The target was a MerR family transcriptional regulator from Paenibacillus albiflavus.

Target sequence: MGKEMDQMRIGEFICKAGATKDTIRHYEDLGLIQSKQANGTRRYTDKHLEDYEVIQELKGYGLKLKDIQLIFAMKNNYGCGNSELIKEAHDSLKLQLDVLSKEEEELRNRRIKLEELVRSMHELHN

Starting antibody Fv, numbered sequentially along each chain: VH: QVQLVESGGGVVQPGRSLRLSCAASGFTVENHNMHWVRQAPGKGLEWVALIKHRRGRTYYADSVKGRFTISRDNSKNTVYLQVNTLRAEDTALYYCAREGEGFLGWFNNYLEYWGQGTLVTVSS VL: QSVLTQPPSVSAAPGQMVTISCSGSSSNDDYGGMSWYQHLPGTAPKLLIYDNSKRHSGIPDRFSGSKSGTSVTLGITGLQTGDEADYYCGTLDLDRLRWVFGGGTKLTVL

Computed backbone of the complex, before any changes:
Amino acid sequence: MGKEMDQMRIGEFICKAGATKDTIRHYEDLGLIQSKQANGTRRYTDKHLEDYEVIQELKGYGLKLKDIQLIFAMKNNYGCGNSELIKEAHDSLKLQLDVLSKEEEELRNRRIKLEELVRSMHELHN
Amino acid sequence: QVQLVESGGGVVQPGRSLRLSCAASGFTVENHNMHWVRQAPGKGLEWVALIKHRRGRTYYADSVKGRFTISRDNSKNTVYLQVNTLRAEDTALYYCAREGEGFLGWFNNYLEYWGQGTLVTVSS
Amino acid sequence: QSVLTQPPSVSAAPGQMVTISCSGSSSNDDYGGMSWYQHLPGTAPKLLIYDNSKRHSGIPDRFSGSKSGTSVTLGITGLQTGDEADYYCGTLDLDRLRWVFGGGTKLTVL
């Protein structure tokens, strides 16, 4: 029996993921999503849905697709003894953490200055 | 310390419903993948359901799909299993379990912490 | 989908060694690492081994895990009467994100 009960075609997959077909095809071209073949058609599983959601999380942190490819390459080679790949993925994450920390400090400083301005305006009414 | 306490089991007639609860302490359920696993009398462990921390996506064993619903209430740090249309074969001790920590939810394929279970008996 | 196959029972005398096998689909790379659980009567299941061979915190080193080809094995040396329990292997079907357990192995210490 060639029945694939838990596999999705592209239409169902993009609906569940909240993605566009072009985005999914792009991620397939980049090797981030590796669809299966069944009966001559591409098939997607819940694993591919989870992988898509990881990609979106990493993009939300500000990582570029090349860095996300590096992180997925690390996942796909886990247990193969490639410590260089793990180090590169770690360094990419650390660099983006530093970027976000700097942005947080800048935002905090802007908020503090606006709070001072609001306080000064209040004093004008009193 | 991590702790899981299940409740809500009982004796019910076939076709009826129960809601099982898993109260968690020592961690935040929203940040972890959570499972229900059951054991029928004289049988082995059977996985029932999973709620993923990311987006709260849910997955079910074929034996319960369409009848059971896993959910969570993050404000109460509690996971639920709504067990509907109960059958005699649903009689079991129901455990709540927390998945291990993993990088991005990867490499965490084990059930690290378990509760003591709550008994559901489906009897006419 | 493949189920995980375990022998229904094993036995040995105190101080001896046993192994418990767990096998699924022989060429299926769609499963996560194997984990092993001890289930003593009247208690919650307890994680022993994860990722095929890593001991969970507090588990004595007489419990070990290994993988050879498509088979994953739990080894218990220096058997004690307190080791008498049911033992389960378990893993995640990575494609469907569905957990599977083996049928369990009853260990008797004679």

All structures and outcomes were computed predictions, with nothing measured in a laboratory.

## Trial 1

With VH Y59R + VL D30E + VL L94R + VL D95Y, predicted binding suffered greatly. VL D95 had formed a salt bridge with target K36 and backbone hydrogen bonds with T45, D46 and K47; tyrosine only packed against target M5. VH R59 lost the tyrosine's hydrogen bond to target E50, and the pose shifted. No single edit could be blamed, and the starting design remained the template.

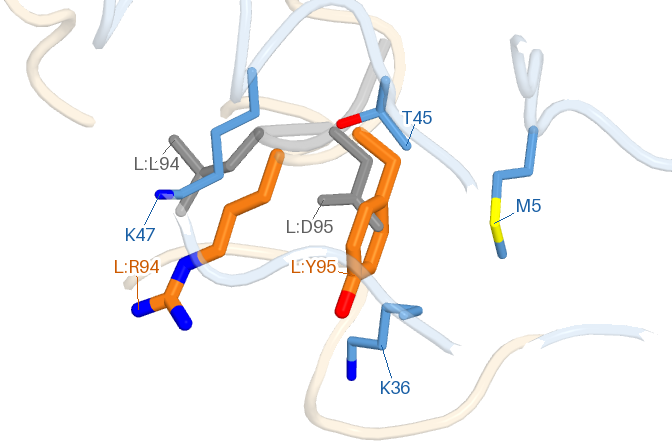
VL D95Y and VL L94R with target M5, K36, T45 and K47; old side chains are gray, new ones orange and target residues blue. Here and below, any dashes link polar atoms that lie close in one sampled model; the discussion ignores those that don't recur across predictions.

## Trial 2

Following VH R55K, the binder was predicted to bind more weakly. Arginine had packed against target E53, whereas lysine made no steady contact. The pose moved, and VH R54 and R57 also lost their packing on E53. Keeping the charge was apparently not enough in this template, which stayed unchanged.

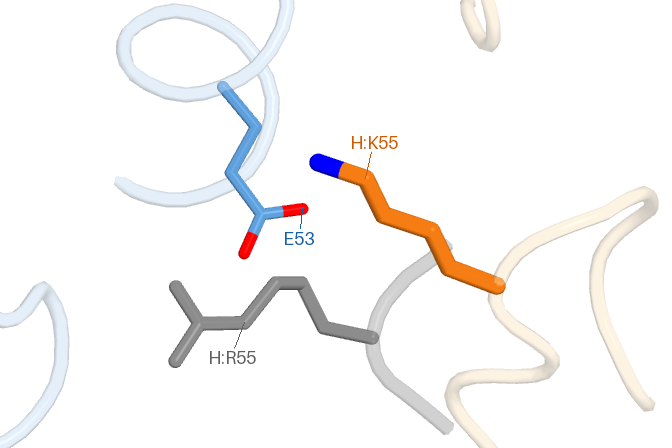
VH R55K with target E53.

## Trial 3

The VL D93E edit boosted predicted affinity and became part of the template. Neither acid, in the third VL binding loop (CDR-L3), contacted the target steadily, so contacts did not explain the gain.

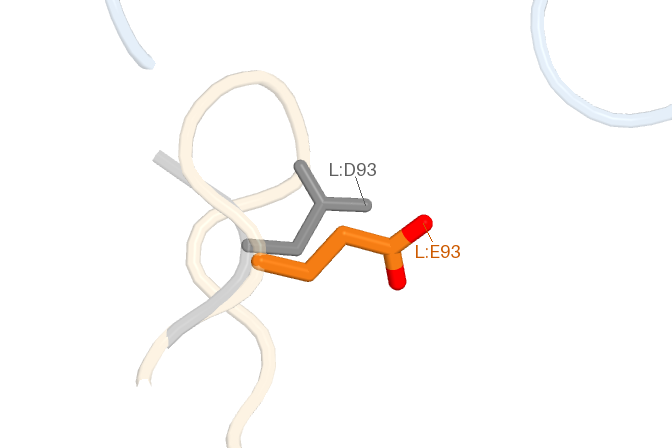
VL D93E, with no target residue close enough to be drawn.

## Trial 4

The VL L94S variant underperformed the template in predicted binding and was dropped. Both side chains only grazed target K47, yet the pose shifted: VH R54 lost contacts with target E50 and E53, while VH K52, R57 and Y59 gained contacts with E50. The effect was probably indirect.

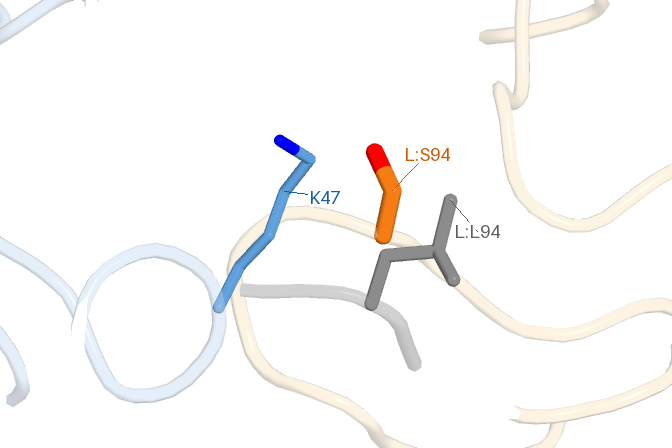
VL L94S with target K47.

## Trial 5

Owing to VL R96K, the modelled complex weakened, and arginine stayed. Lysine kept both the packing and the salt bridge with target D6, and VL R98 gained a bridge to the same acid. Arginine's broader charged group may have suited D6 better, but the contacts showed no clear cause.

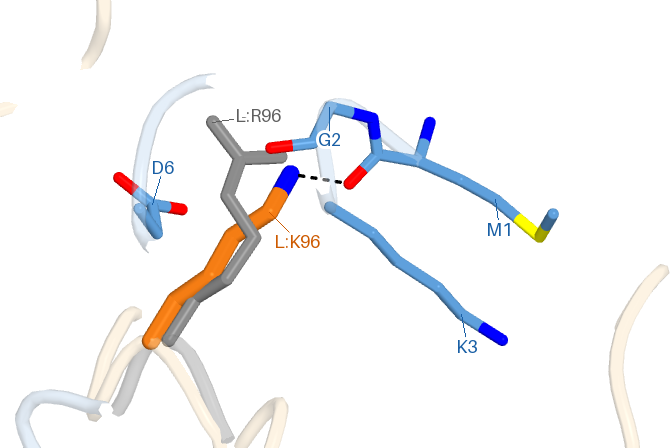
VL R96K with target M1, G2, K3 and D6.

## Trial 6

Predicted affinity following VH Y59H turned out essentially unchanged. Histidine packed against target D46 as tyrosine had, suggesting that a smaller flat ring could do the same job. The template kept tyrosine.

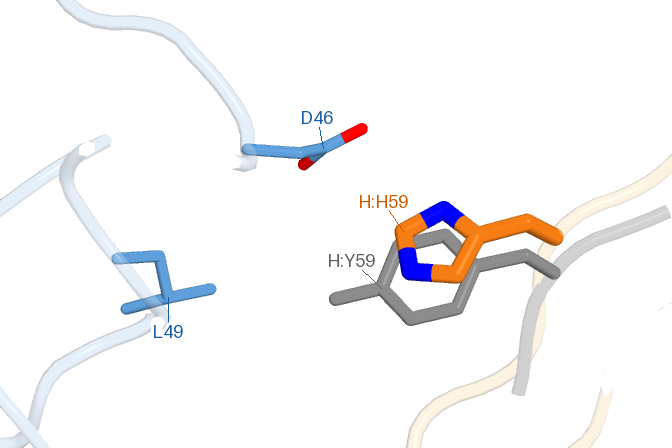
VH Y59H with target D46 and L49.

## Trial 7

As for VH L104Y, predicted binding suffered. Tyrosine kept leucine's packing on target V54 and L58 and added packing and a hydrogen bond with E57. However, VH R54 lost its salt bridge to target E50 and its packing on E53. The bulkier ring may have disturbed the surrounding fit, and leucine was retained.

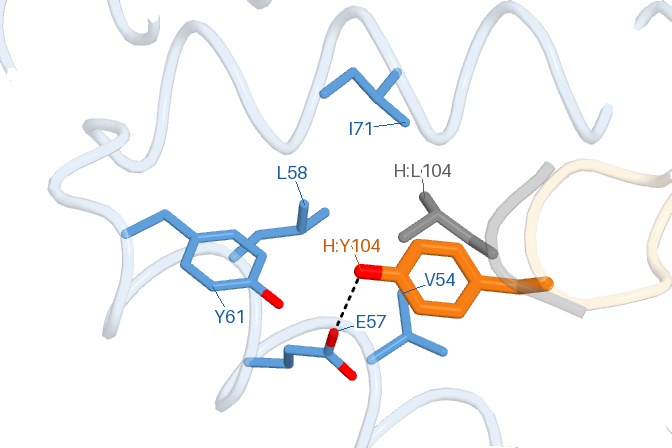
VH L104Y with target V54, E57, L58, Y61 and I71.

## Trial 8

Following VH Y59L, the binder was expected to hold the target more weakly. Leucine scarcely reached target D46, and VH R57 lost its hydrogen bond to the backbone of target K16. Together with the histidine result, this suggested that a flat ring fitted better than a branched aliphatic side chain. The edit was discarded.

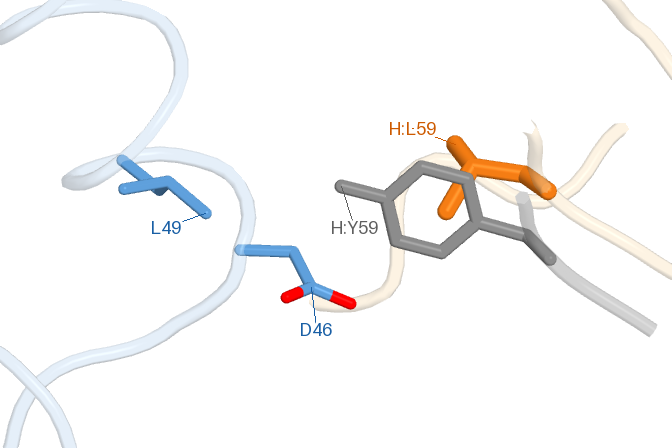
VH Y59L with target D46 and L49.

## Trial 9

The VL D95L edit severely compromised predicted affinity and was rejected. Aspartate had paired with target K36, packed on T45 and made backbone hydrogen bonds with D46 and K47. With leucine, the binder could not be placed reliably, so no new contacts could be read. Leucine cannot pair with a lysine's charge, and losing that anchor plausibly unsettled the loop.

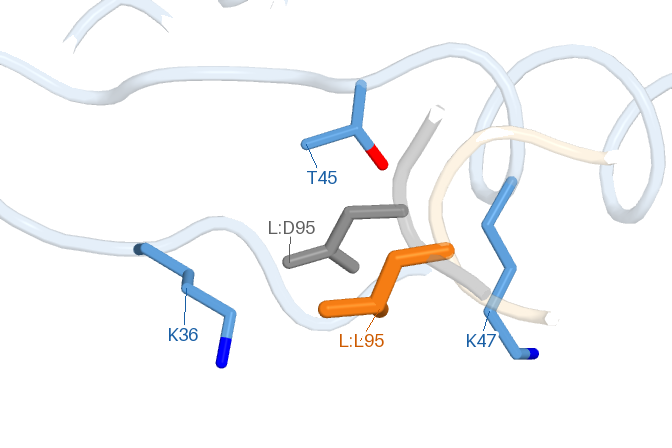
VL D95L with target K36, T45 and K47.

## Trial 10

The VL L97Q variant outperformed the template in predicted binding and replaced it. Leucine had packed on target D46 and K47, whereas glutamine packed on D46 and E50. A polar amide probably suited these two acids better than a hydrocarbon. Elsewhere, VH K52 and R54 lost salt bridges to E50, while VH R55 gained one to target E53.

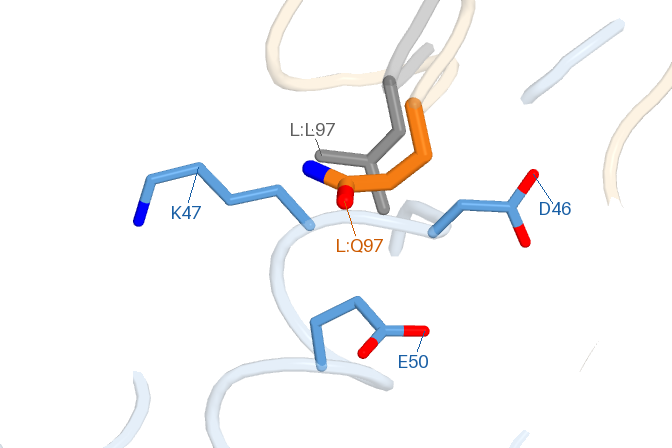
VL L97Q with target D46, K47 and E50.

## Trial 11

Owing to VH Y59R + VH F103M + VL L94R + VL D95N, the modelled complex weakened sharply, and the template stood. VL N95 kept its backbone bond to target D46, but offered K36 only a hydrogen bond and lost T45. VH R59 gained a salt bridge with D46 but left target E50. VH M103 kept target M74 while losing I71 and L93. The edits were not separable, although a cost from removing the VL D95 charge fitted the earlier trials.

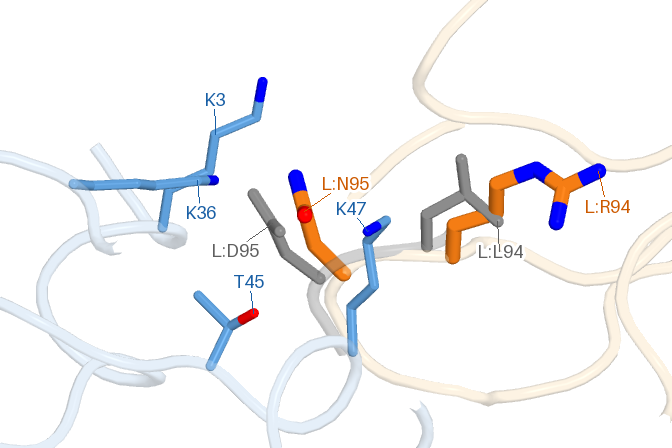
VL D95N and VL L94R with target K3, K36, T45 and K47.

## Trial 12

Predicted affinity following VH K52T turned out far lower, so lysine stayed. It had packed against target E50, which the short, neutral threonine hardly reached. The VH R55 salt bridge to target E53 also vanished, as did VH F107's packing on target Y78. Lysine's length and charge probably helped to seat CDR-H2 against this acidic helix.

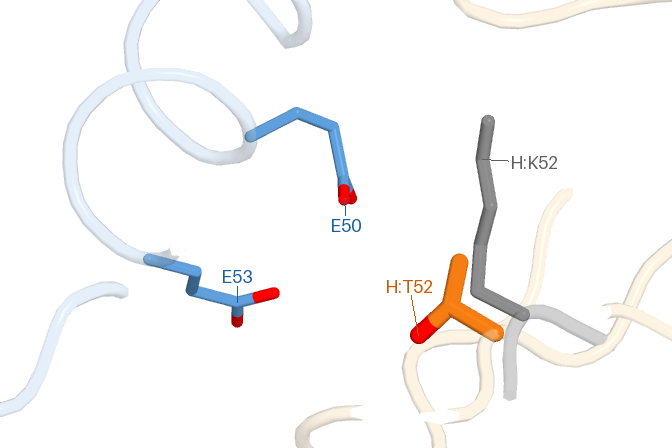
VH K52T with target E50 and E53.

## Trial 13

With VH L104R + VL K54F + VL L94Q + VL Q97K, predicted binding suffered heavily, and none was kept. VH R104 lost leucine's packing on target V54 and L58, and VH R54 lost contacts with target E53 and E57. VL K97 added packing on target K47, while the other two positions remained peripheral. A charge facing a hydrophobic patch was a plausible cause, but it was not tested alone.

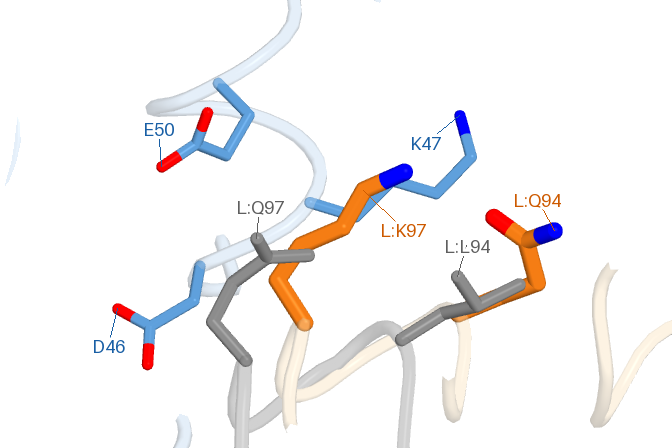
VL Q97K and VL L94Q with target D46, K47 and E50.

## Trial 14

Following VH H53R + VH F103I + VH W106Y + VL L94S, the binder was predicted to bind more strongly, and all four entered the template. VH R53 formed a salt bridge with target E57, where histidine had made no steady contact. VH Y106 kept tryptophan's packing on target V54 and K75, gave up I71 and F72, and hydrogen-bonded to D51. VH I103 lost phenylalanine's hydrophobic contacts, and VL S94 remained peripheral.

Elsewhere, VH R54 gained a hydrogen bond to target Y61, and VL D30 a salt bridge to target K47. New polar pairings may have outweighed the lost packing, but no single edit could be credited. VL L94S, unfavorable alone earlier, might simply have been carried by the others.

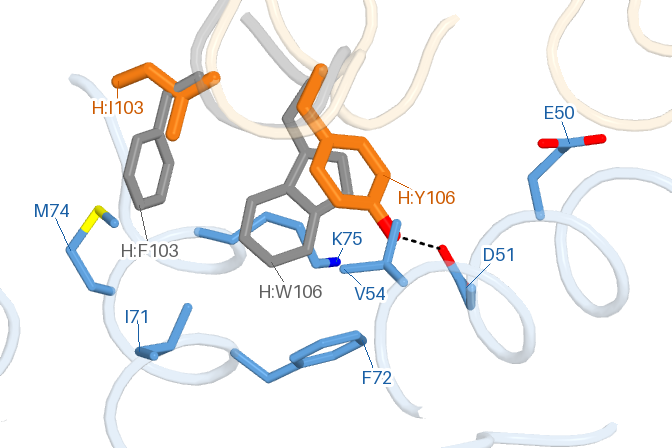
VH W106Y and VH F103I with target E50, D51, V54, I71, F72, M74 and K75.

## Trial 15

The VL H56P edit left predicted affinity about the same and was not adopted. Neither residue at this CDR-L2 position contacted the target steadily, which probably explained the tolerance.

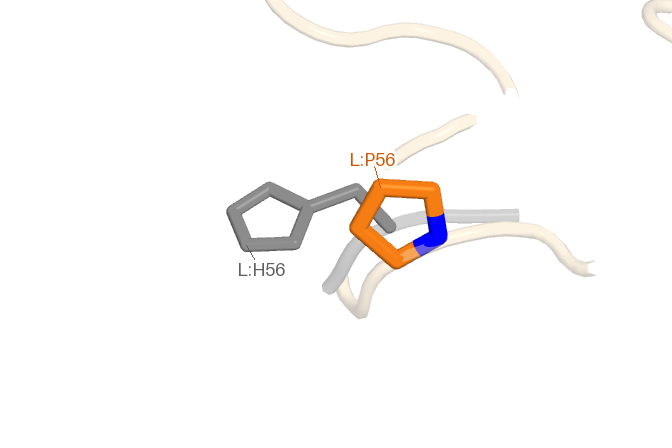
VL H56P, with no target residue close enough to be drawn.

## Trial 16

The VH R55K variant paralleled the template in predicted binding, and arginine stayed. Lysine lost the salt bridge to target E53 but, unlike in trial 2, kept its packing there. The cost of this edit apparently depended on the surrounding interface.

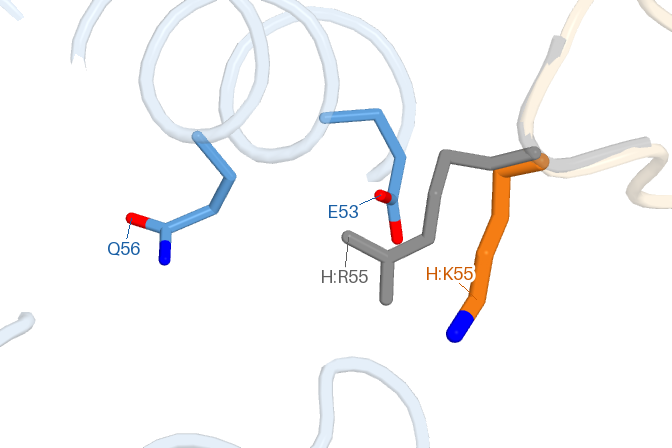
VH R55K with target E53 and Q56.

## The best design

The best design came from trial 14 and carried VH H53R + VH F103I + VH W106Y + VL D93E + VL L94S + VL L97Q. Its predicted binding was far better than at the start, with a confidently modelled interface.

Final sequence: VH: QVQLVESGGGVVQPGRSLRLSCAASGFTVENHNMHWVRQAPGKGLEWVALIKRRRGRTYYADSVKGRFTISRDNSKNTVYLQVNTLRAEDTALYYCAREGEGILGYFNNYLEYWGQGTLVTVSS VL: QSVLTQPPSVSAAPGQMVTISCSGSSSNDDYGGMSWYQHLPGTAPKLLIYDNSKRHSGIPDRFSGSKSGTSVTLGITGLQTGDEADYYCGTLESDRQRWVFGGGTKLTVL

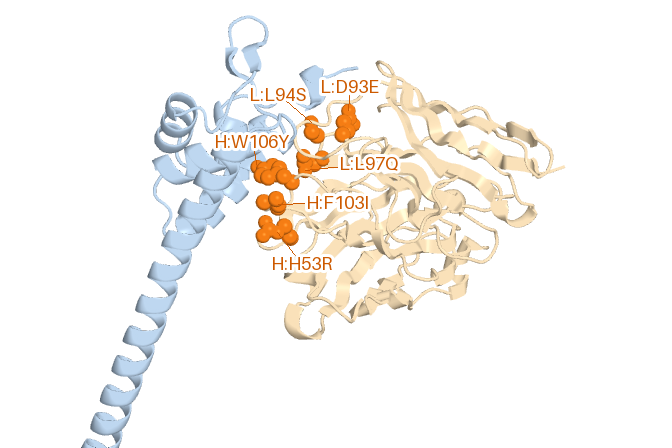
The whole final complex, with the target pale blue, the binder pale orange and side chains that differ from the start as orange spheres.

## What the target wanted

The predictions favored long, basic side chains along the target's acidic helix: VH K52 at E50, VH R55 and R57 at E53, and VH R53 and R54 at E57. In CDR-L3, they favored aspartate at VL 95 for target K36, arginine at VL 96 for target D6, and glutamine over leucine at VL 97 beside target D46 and E50. Glutamate was preferred at VL 93, for reasons the contacts did not reveal.

Packing called for a flat ring at VH 59 against target D46, and leucine at VH 104 against target V54 and L58. In the best design, VH Y106 and F107 also lay against target K75, with the tyrosine hydrogen-bonded to D51.

The predictions argued most strongly against removing the VL D95 charge or replacing VH K52 with a short, neutral residue. They also disfavored tyrosine at VH 104, despite its extra contacts, and showed that exchanging arginine for lysine could not be assumed harmless.